# Mutating a Nanobody Against a DUF1330 Protein

The target was a DUF1330 domain-containing protein from Prosthecobacter.

Target sequence: MSHLIQLLLPLYANDQKPFPEEFHARVGAELTEKFGGLTAYTRSPAEGRWNDLGQDVRDEIIIYEVMTSSLDEPWWGRYRRTLEARFHQDEVIIRALPMQRL

Starting nanobody, numbered sequentially rather than by an antibody scheme: EVQLVESGGGVVQPGGSLRLSCAASGFILSKLTMYWYRQAAGIERELIAYIWPSGYIKYVDSVKGRFTISRDNSENTMYLQMNSLRAEDTGLYYCAREPDPDNEEDDDDDEPLHWGQGTLVTVSS

Predicted starting complex, target first:
Amino acid sequence: MSHLIQLLLPLYANDQKPFPEEFHARVGAELTEKFGGLTAYTRSPAEGRWNDLGQDVRDEIIIYEVMTSSLDEPWWGRYRRTLEARFHQDEVIIRALPMQRL
Amino acid sequence: EVQLVESGGGVVQPGGSLRLSCAASGFILSKLTMYWYRQAAGIERELIAYIWPSGYIKYVDSVKGRFTISRDNSENTMYLQMNSLRAEDTGLYYCAREPDPDNEEDDDDDEPLHWGQGTLVTVSS
């Protein structure tokens, strides 16, 4: 069973300042070294998002995608914790989606 | 089996200098992000500087230009050179290591960073 792994990381820190470029470049380099390659893209807000108080919310993210034929769940769990510490985030989202490579 | 041992703390006058060491065992220090934190009495630990495997270094504004982080990979040791010390720099100084995704011992969510025991720096006038 092949999997598409999506790693969702914020572009902005909790204080709404952008993370330095080195933070995302390091993730890209780590994933390239471990998996041989990746696809990375940012999610642009195509629609405005507002909280219940009508405030503008920064929710831009970068999405890293890797495809793997072997899902090492414990490694991904540890990598998630590494990224939570590095990015000062309570939660980093990593998704594993079943896929078939054509 | 991961251990971090800080040393080099002591009592100095304002304007003085100290060099702290963080000796690591059980892992290769240059392969992971390493941190320096400090803690004044009654306050939470405060990050002051870090160094990535690549050599990327960051300091908080309060220590920029006064403190210098470095490492000696042959000794598996990280250093903090502290110059122009001020009374507000008084505290317990810790080194810490980020979680290692390739180390199964890092599965514990309760303590994401690995900490040393700390070395005391007192700046008194």
């Amino acid at each position: 069973m092949s999997h598409l792994i999506q790693l969702l990381l914020p572009l902005y820190a909790n204080d709404q300042k952008p993370f330095p470029e080195e933070f995302h470049a390091r993730v890209g380099a780590e994933l390239t070294e471990k998996f041989g390659g990746l696809t990375a893209y940012t999610r642009s807000p195509a629609e405005g998002r507002w909280n219940d108080l009508g405030q503008d919310v920064r929710d831009e993210i970068i999405i890293y995608e890797v495809m793997t034929s072997s899902l090492d769940e414990p490694w991904w769990g540890r990598y998630r914790r590494t990224l939570e510490a590095r990015f000062h985030q309570d939660e980093v989202i990593i998704r594993a989606l079943p896929m078939q490579r054509l | 089996e991961v251990q971090l041992v800080e040393s080099g703390g002591g009592v100095v006058q304002p304007g003085g200098s100290l060099r702290l060491s963080c000796a690591a065992s059980g892992f290769i220090l240059s392969k992971l992000t390493m941190y320096w934190y400090r803690q004044a009495a009654g306050i939470e630990r405060e990050l002051i500087a870090y160094i990535w495997p690549s050599g990327y270094i960051k300091y908080v504004d309060s220590v920029k230009g006064r403190f210098t982080i470095s490492r000696d990979n042959s000794e598996n040791t990280m250093y903090l050179q502290m110059n122009s010390l001020r009374a507000e720099d008084t505290g317990l100084y810790y080194c810490a290591r980020e979680p290692d995704p390739d180390n199964e011992e890092d599965d514990d969510d309760d303590e994401p960073l690995h900490w040393g025991q700390g070395t005391l720096v007192t700046v008194s006038s």

Binding was never measured; every structure and outcome described here came from computational prediction.

1. When Y56F was applied to the starting design, the first parent, predicted binding remained about the same. In the binder's CDR2, Phe56 lay against target Glu22 just as Tyr56 had, which suggested that the hydroxyl contributed little. Binder Asp109 lost its packing and salt bridge with target Arg81 at no evident cost. The mutation was not kept.

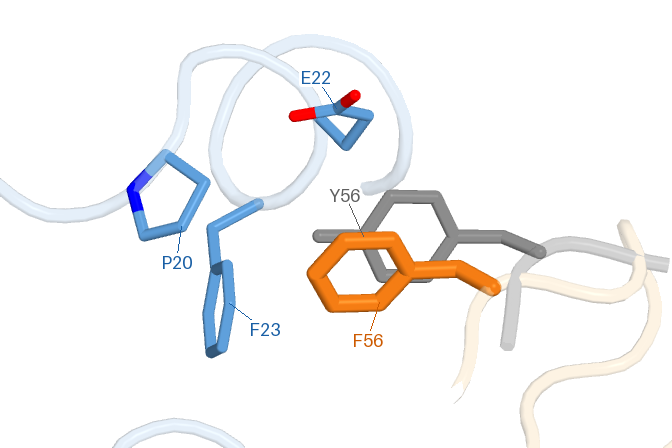
Y56F beside target Pro20, Glu22 and Phe23, with the old side chain in gray, the new one in orange and target residues in blue. Dashes in these pictures mark polar contacts in a single prediction; the text goes by what most predictions agree on, which may be fewer bonds.

2. For Y56K+P101Q+D102V+D107E, the predicted change in binding was a large decrease. In the parent's CDR3, Pro101 had rested against target Trp75, Arg78 and Tyr79, Asp102 had hydrogen-bonded to target Trp75, and Asp107 had paired with target Arg78 and Arg81. All three were replaced, along with the ring at binder position 56. The candidate could not be placed reliably on the target, and no single mutation could be blamed.

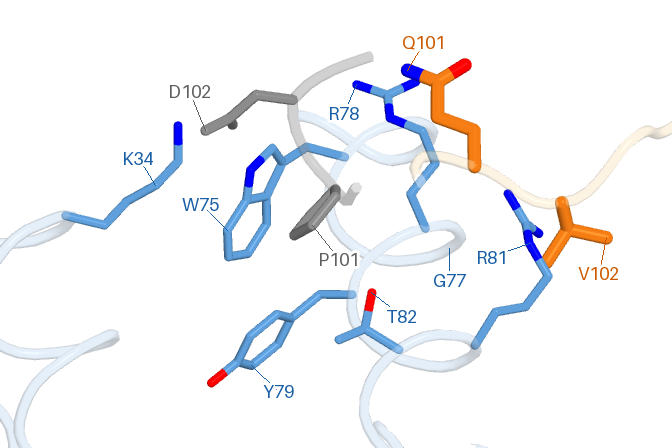
D102V and P101Q overlaid on the parent's pose, near target Lys34, Trp75, Arg78 and Tyr79.

3. If T33K+P101F were made, binding would probably be severely compromised. Thr33 in the parent's CDR1 had hydrogen-bonded to target Arg26. A lysine there might have repelled that arginine, and phenylalanine might have fitted poorly where the binder's compact Pro101 met a target helix. Both ideas remained conjecture, because the candidate had no dependable binding geometry.

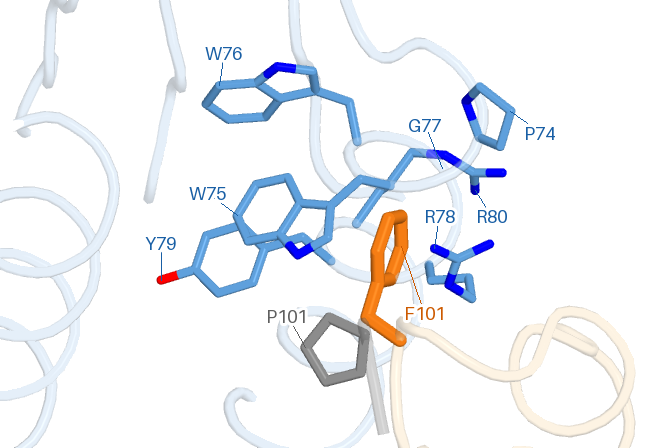
P101F overlaid on the parent's pose, near target Trp75, Arg78 and Tyr79.

4. Put simply, T33R+Y56F+D107S+L113V was predicted to make the binder hold far less tightly. Its position on the target was uncertain. Again a long, positive side chain replaced the threonine facing target Arg26, while D107S removed a charge that had complemented target Arg78 and Arg81. Y56F had been harmless alone and binder Leu113 had only grazed target Ala85, so the charge changes were the likelier causes, although neither was isolated.

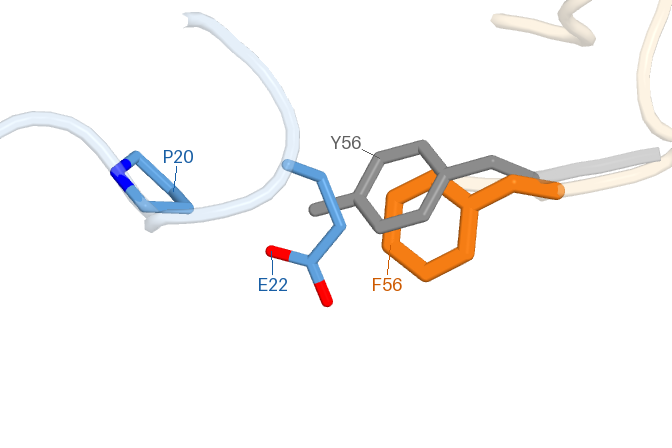
Y56F overlaid on the parent's pose, beside target Pro20 and Glu22.

5. When T33V+P99V was applied, modelled binding strengthened, and the candidate became the parent. Binder Val33 gave up threonine's hydrogen bond to target Arg26 and lightly touched target Arg86. In CDR3, Val99 kept proline's backbone hydrogen bond to target Thr82 but packed against target Arg78 instead of Thr82. Binder Ser54 gained a hydrogen bond to target Glu22 and binder Tyr56 reached target Pro20, while binder Asp109 let go of target Arg81. Small nonpolar groups may have suited the hydrocarbon stems of the arginines, but this comparison could not divide the credit.

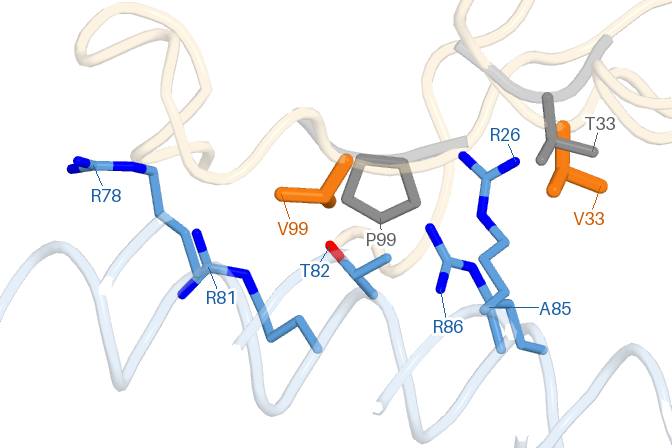
P99V and T33V among target Arg26, Arg78, Thr82 and Arg86.

6. For Y56I, the computed change in binding was negligible, and the parent was retained. Binder Tyr56 had been lying against target Pro20 and Phe23, whereas Ile56 leaned on target Glu22. Binder Leu113 also settled against target Ala85. A sizeable aliphatic side chain could apparently stand in for the ring.

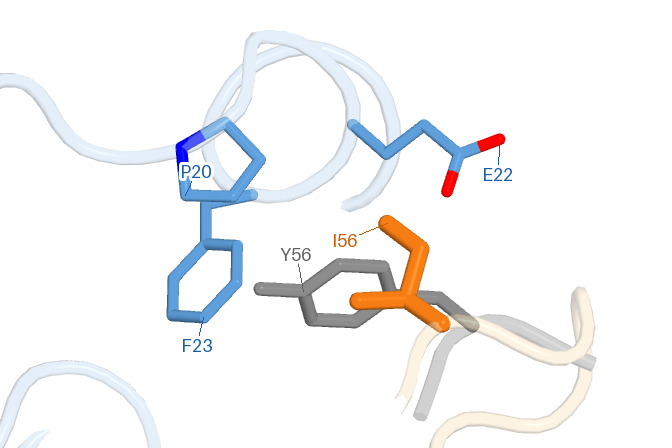
Y56I beside target Pro20, Glu22 and Phe23.

7. If Y56V+E98H were made, binding would be expected to suffer greatly. Glu98 in the parent's CDR3 had formed salt bridges with target Arg26 and Arg86 and packed against target Thr82. Histidine could not supply that negative charge, a plausible reason why no reliable complex emerged. The smaller side chain at binder position 56 might also have contributed.

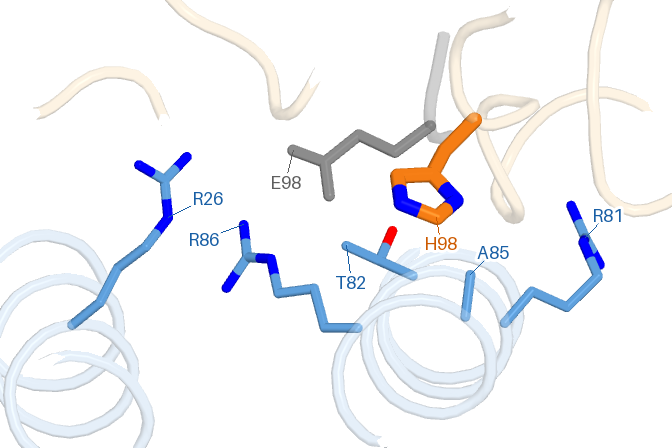
E98H overlaid on the parent's pose, near target Arg26, Thr82 and Arg86.

8. In short, D100L+P101W loosened the predicted hold on the target. Binder Asp100 had only brushed target Arg78 and Thr82, and Leu100 made no lasting contact. Binder Trp101 reached target Glu30 and Lys34 and still touched Trp75 and Tyr79, but lost proline's packing and backbone hydrogen bond with target Arg78. New contacts appeared elsewhere, while binder Pro53, Glu98 and Val99 each lost packing. The bulky indole may have shifted the binder into a poorer fit despite its wider reach.

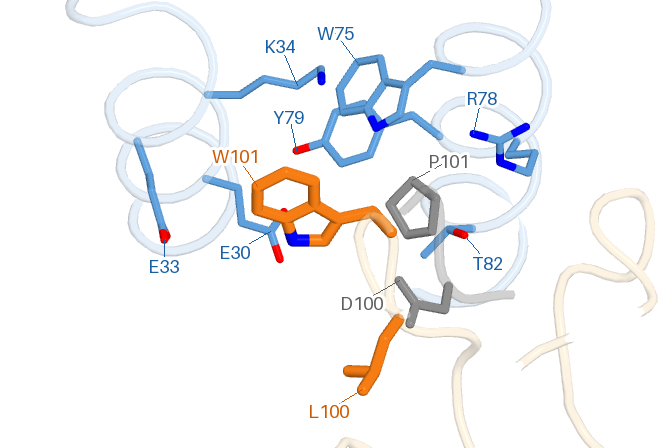
P101W and D100L with target Glu30, Lys34, Trp75, Arg78 and Tyr79.

9. When S54N was applied, predicted binding persisted essentially unchanged, and the mutation was set aside. In CDR2, Ser54 had hydrogen-bonded to target Glu22, which Asn54 scarcely reached, and binder Tyr56 came away from target Phe23. Either these contacts mattered little, or new ones from binder Asp109 and Leu113 to target Arg81 and Ala85 offset their loss.

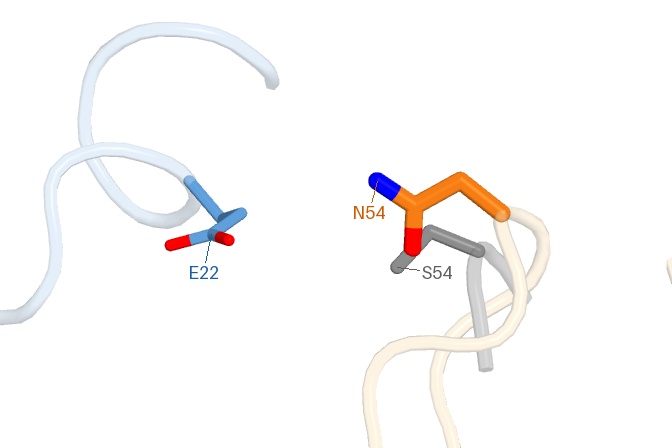
S54N beside target Glu22.

10. For W52F, the predicted change in binding was an increase, and the mutation was carried forward. Phe52 in CDR2 touched the same target residues as tryptophan had: Glu22, Phe23, Arg26 and Arg86. The differences lay around it. Binder Lys58 now packed against target Pro20 and Phe23, and binder Leu47 against target His88, although binder Tyr56 lost target Phe23. The smaller ring perhaps allowed its neighbors to settle closer.

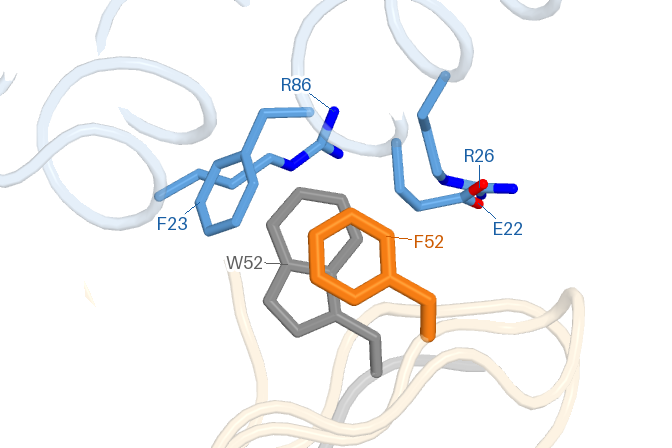
W52F among target Glu22, Phe23, Arg26 and Arg86.

11. If I28T+Y56F+I57T+D110G were made, binding would probably improve, so this candidate became the parent. Binder Phe56 added target Phe23 to tyrosine's contacts with Pro20 and Glu22. Binder positions 28 and 57 had no stable contact before or after, and position 110 still only skimmed target Arg81. Binder Tyr50 gained packing against target Arg86 and a hydrogen bond to its backbone, while binder Leu47, Asp106 and Asp107 each lost a contact. Y56F had been neutral in the starting design, and the gain could not be assigned to any one mutation.

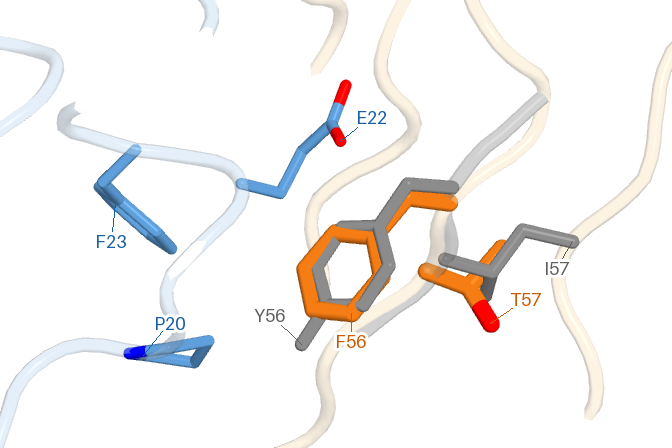
Y56F and I57T near target Pro20, Glu22 and Phe23.

12. Put simply, D102V+P112M made the modelled binder stick less tightly. Binder Asp102 had formed a salt bridge with target Lys34 and a hydrogen bond with target Trp75; valine offered only packing, against target Glu30, Glu33 and Lys34. Binder Met112 gained contact with target Arg81 and Thr82, but binder Val33, Tyr35 and Tyr50 each lost an interaction with target Arg86. The added nonpolar contact apparently did not repay these losses.

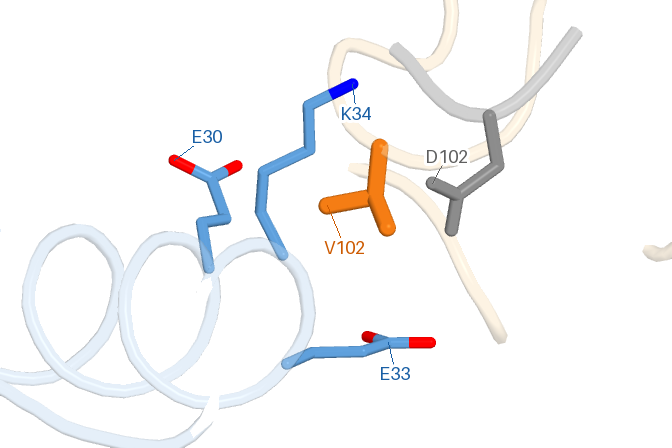
D102V near target Glu30, Glu33 and Lys34, with the parent overlaid on the candidate's pose.

13. When E111G was applied, computed binding stayed about level, and the parent stood. Glu111 in CDR3 had made only glancing contact with target Arg81, whereas Gly111 hydrogen-bonded to it through the backbone. Binder Asp106 regained a backbone hydrogen bond to that arginine, and binder Asp107 its salt bridge to target Arg78. Further polar contacts along this acidic stretch seemed to add little.

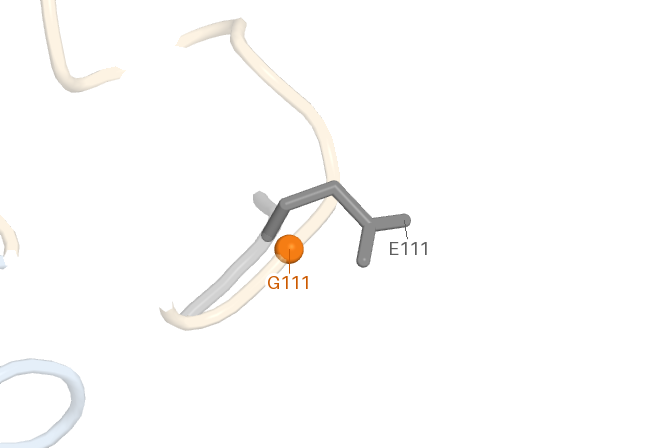
E111G, with no target residue near enough to be drawn.

14. For D107Y, the expected change in binding was a decrease. Binder Tyr107 still lay against target Arg78 but could not reproduce aspartate's salt bridge to target Arg81, which suggested that the charge mattered. Farther away, binder Tyr35 and Tyr50 lost contacts with target Arg86, and new contacts with target His88 did not appear to compensate.

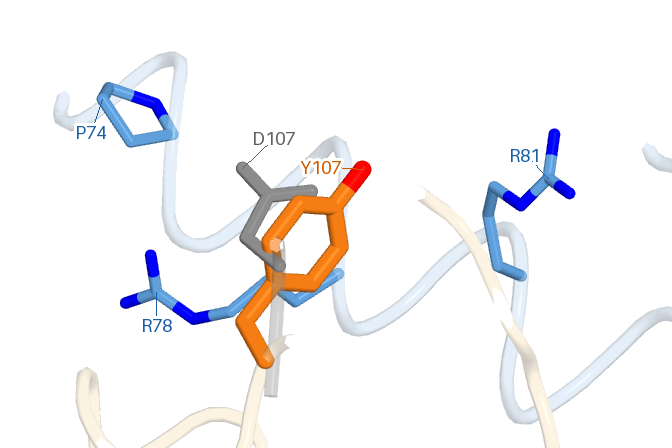
D107Y beside target Pro74, Arg78 and Arg81.

15. If the reversion F52W were made, binding would probably be much weaker. Binder Trp52 retained the same target partners, and binder Glu98 gained a salt bridge to target Arg26. However, binder Val33 and Tyr50 lost their packing against target Arg86, and Tyr50 its hydrogen bond as well. In keeping with candidate 10, the larger ring seemed to hinder its neighbors' approach.

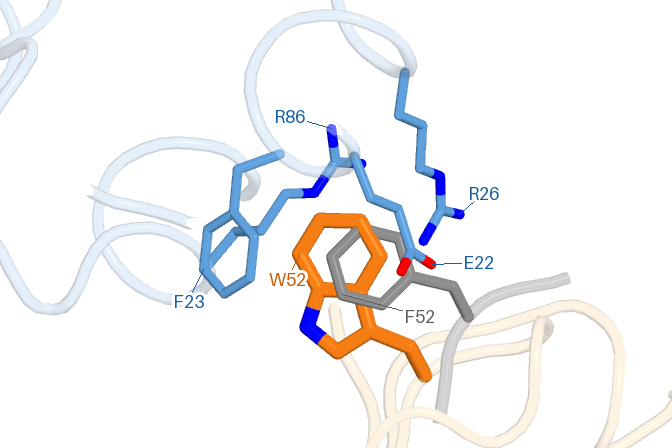
F52W among target Glu22, Phe23, Arg26 and Arg86.

16. In plain terms, V33T was predicted to make the binder grip far less tightly. Binder Val33 had packed against target Arg26 and Arg86, whereas Thr33 hydrogen-bonded to Arg26 alone. Binder Glu98 gained a salt bridge to target Arg26, but binder Lys31 lost its backbone hydrogen bond to that residue, and binder Tyr50 lost its hold on target Arg86. Because valine and threonine are similar in size, this single mutation pointed to a preference for nonpolar character at position 33.

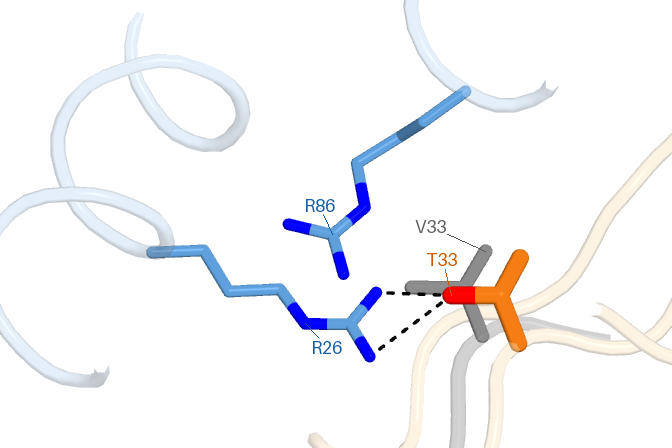
V33T beside target Arg26 and Arg86.

17. When F52W+G110D was applied, predicted binding weakened. Neither mutated position changed its target partners, but binder Tyr35 and Tyr50 lost interactions with target Arg86. The decline was milder than with F52W alone, so binder Asp110 may have cushioned it, perhaps through the restored contacts of binder Asp106 and Asp107 with target Arg81 and Arg78.

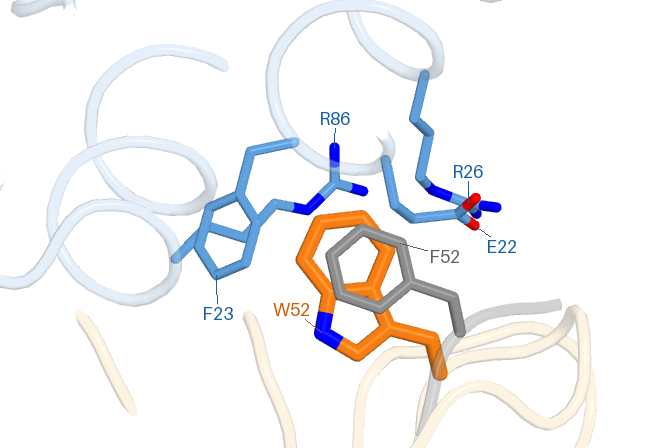
F52W with target Glu22, Phe23, Arg26 and Arg86.

18. For F56N, the computed change in binding was a steep decrease. Binder Phe56 had covered target Pro20, Glu22 and Phe23, whereas Asn56 touched only Glu22, to which it hydrogen-bonded. Binder Tyr35, Tyr50 and Phe52 also lost contacts with target Arg86. A small polar amide was apparently a poor substitute for a side chain that could cover this partly hydrophobic patch.

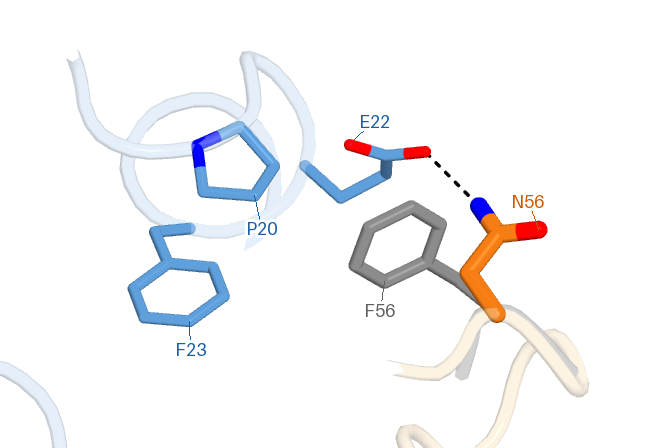
F56N beside target Pro20, Glu22 and Phe23.

The best design overall was candidate 11, which carried I28T+T33V+W52F+Y56F+I57T+P99V+D110G. It was predicted to bind far better than the starting nanobody, and its interface was modelled with confidence.

Final sequence: EVQLVESGGGVVQPGGSLRLSCAASGFTLSKLVMYWYRQAAGIERELIAYIFPSGFTKYVDSVKGRFTISRDNSENTMYLQMNSLRAEDTGLYYCAREVDPDNEEDDDDGEPLHWGQGTLVTVSS

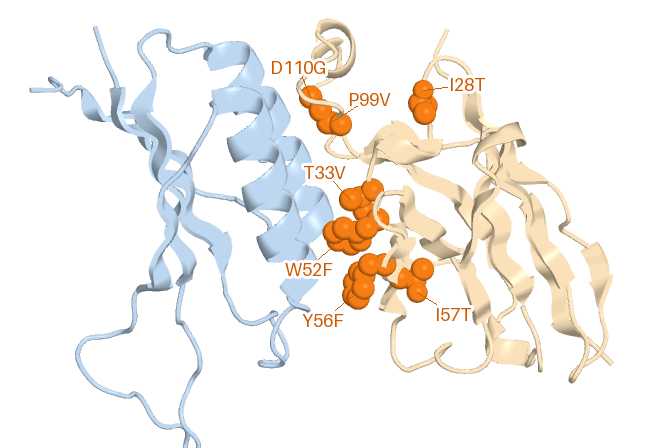
The final complex, with the target in pale blue, the binder in pale orange and side chains that differ from the start as orange spheres.

The predictions favored a binder that packed closely around target Arg26 and Arg86 and covered the target patch formed by Pro20, Glu22 and Phe23. On the binder, this meant valine rather than threonine at position 33, phenylalanine rather than tryptophan at 52, and a substantial hydrophobic side chain at 56, where tyrosine, phenylalanine and isoleucine all served. Binder Tyr35 and Tyr50 hydrogen-bonded to the backbone of target Arg86, and lost contact with that arginine repeatedly accompanied weaker predicted binding.

In CDR3, the favored design set compact Val99 and Pro101 against the target helix bearing Trp75, Arg78 and Tyr79. Its acidic Glu98, Asp102 and Asp107 paired with target Arg86, Lys34 and Arg81, respectively, although of these five binder positions only 107 was tested alone. The predictions argued against removing those charges, enlarging the ring at 52, or exchanging nonpolar packing for a hydrogen bond at 33 or 56. Combined mutations also cautioned, less conclusively, against a positive charge at 33 and a bulky aromatic residue at 101.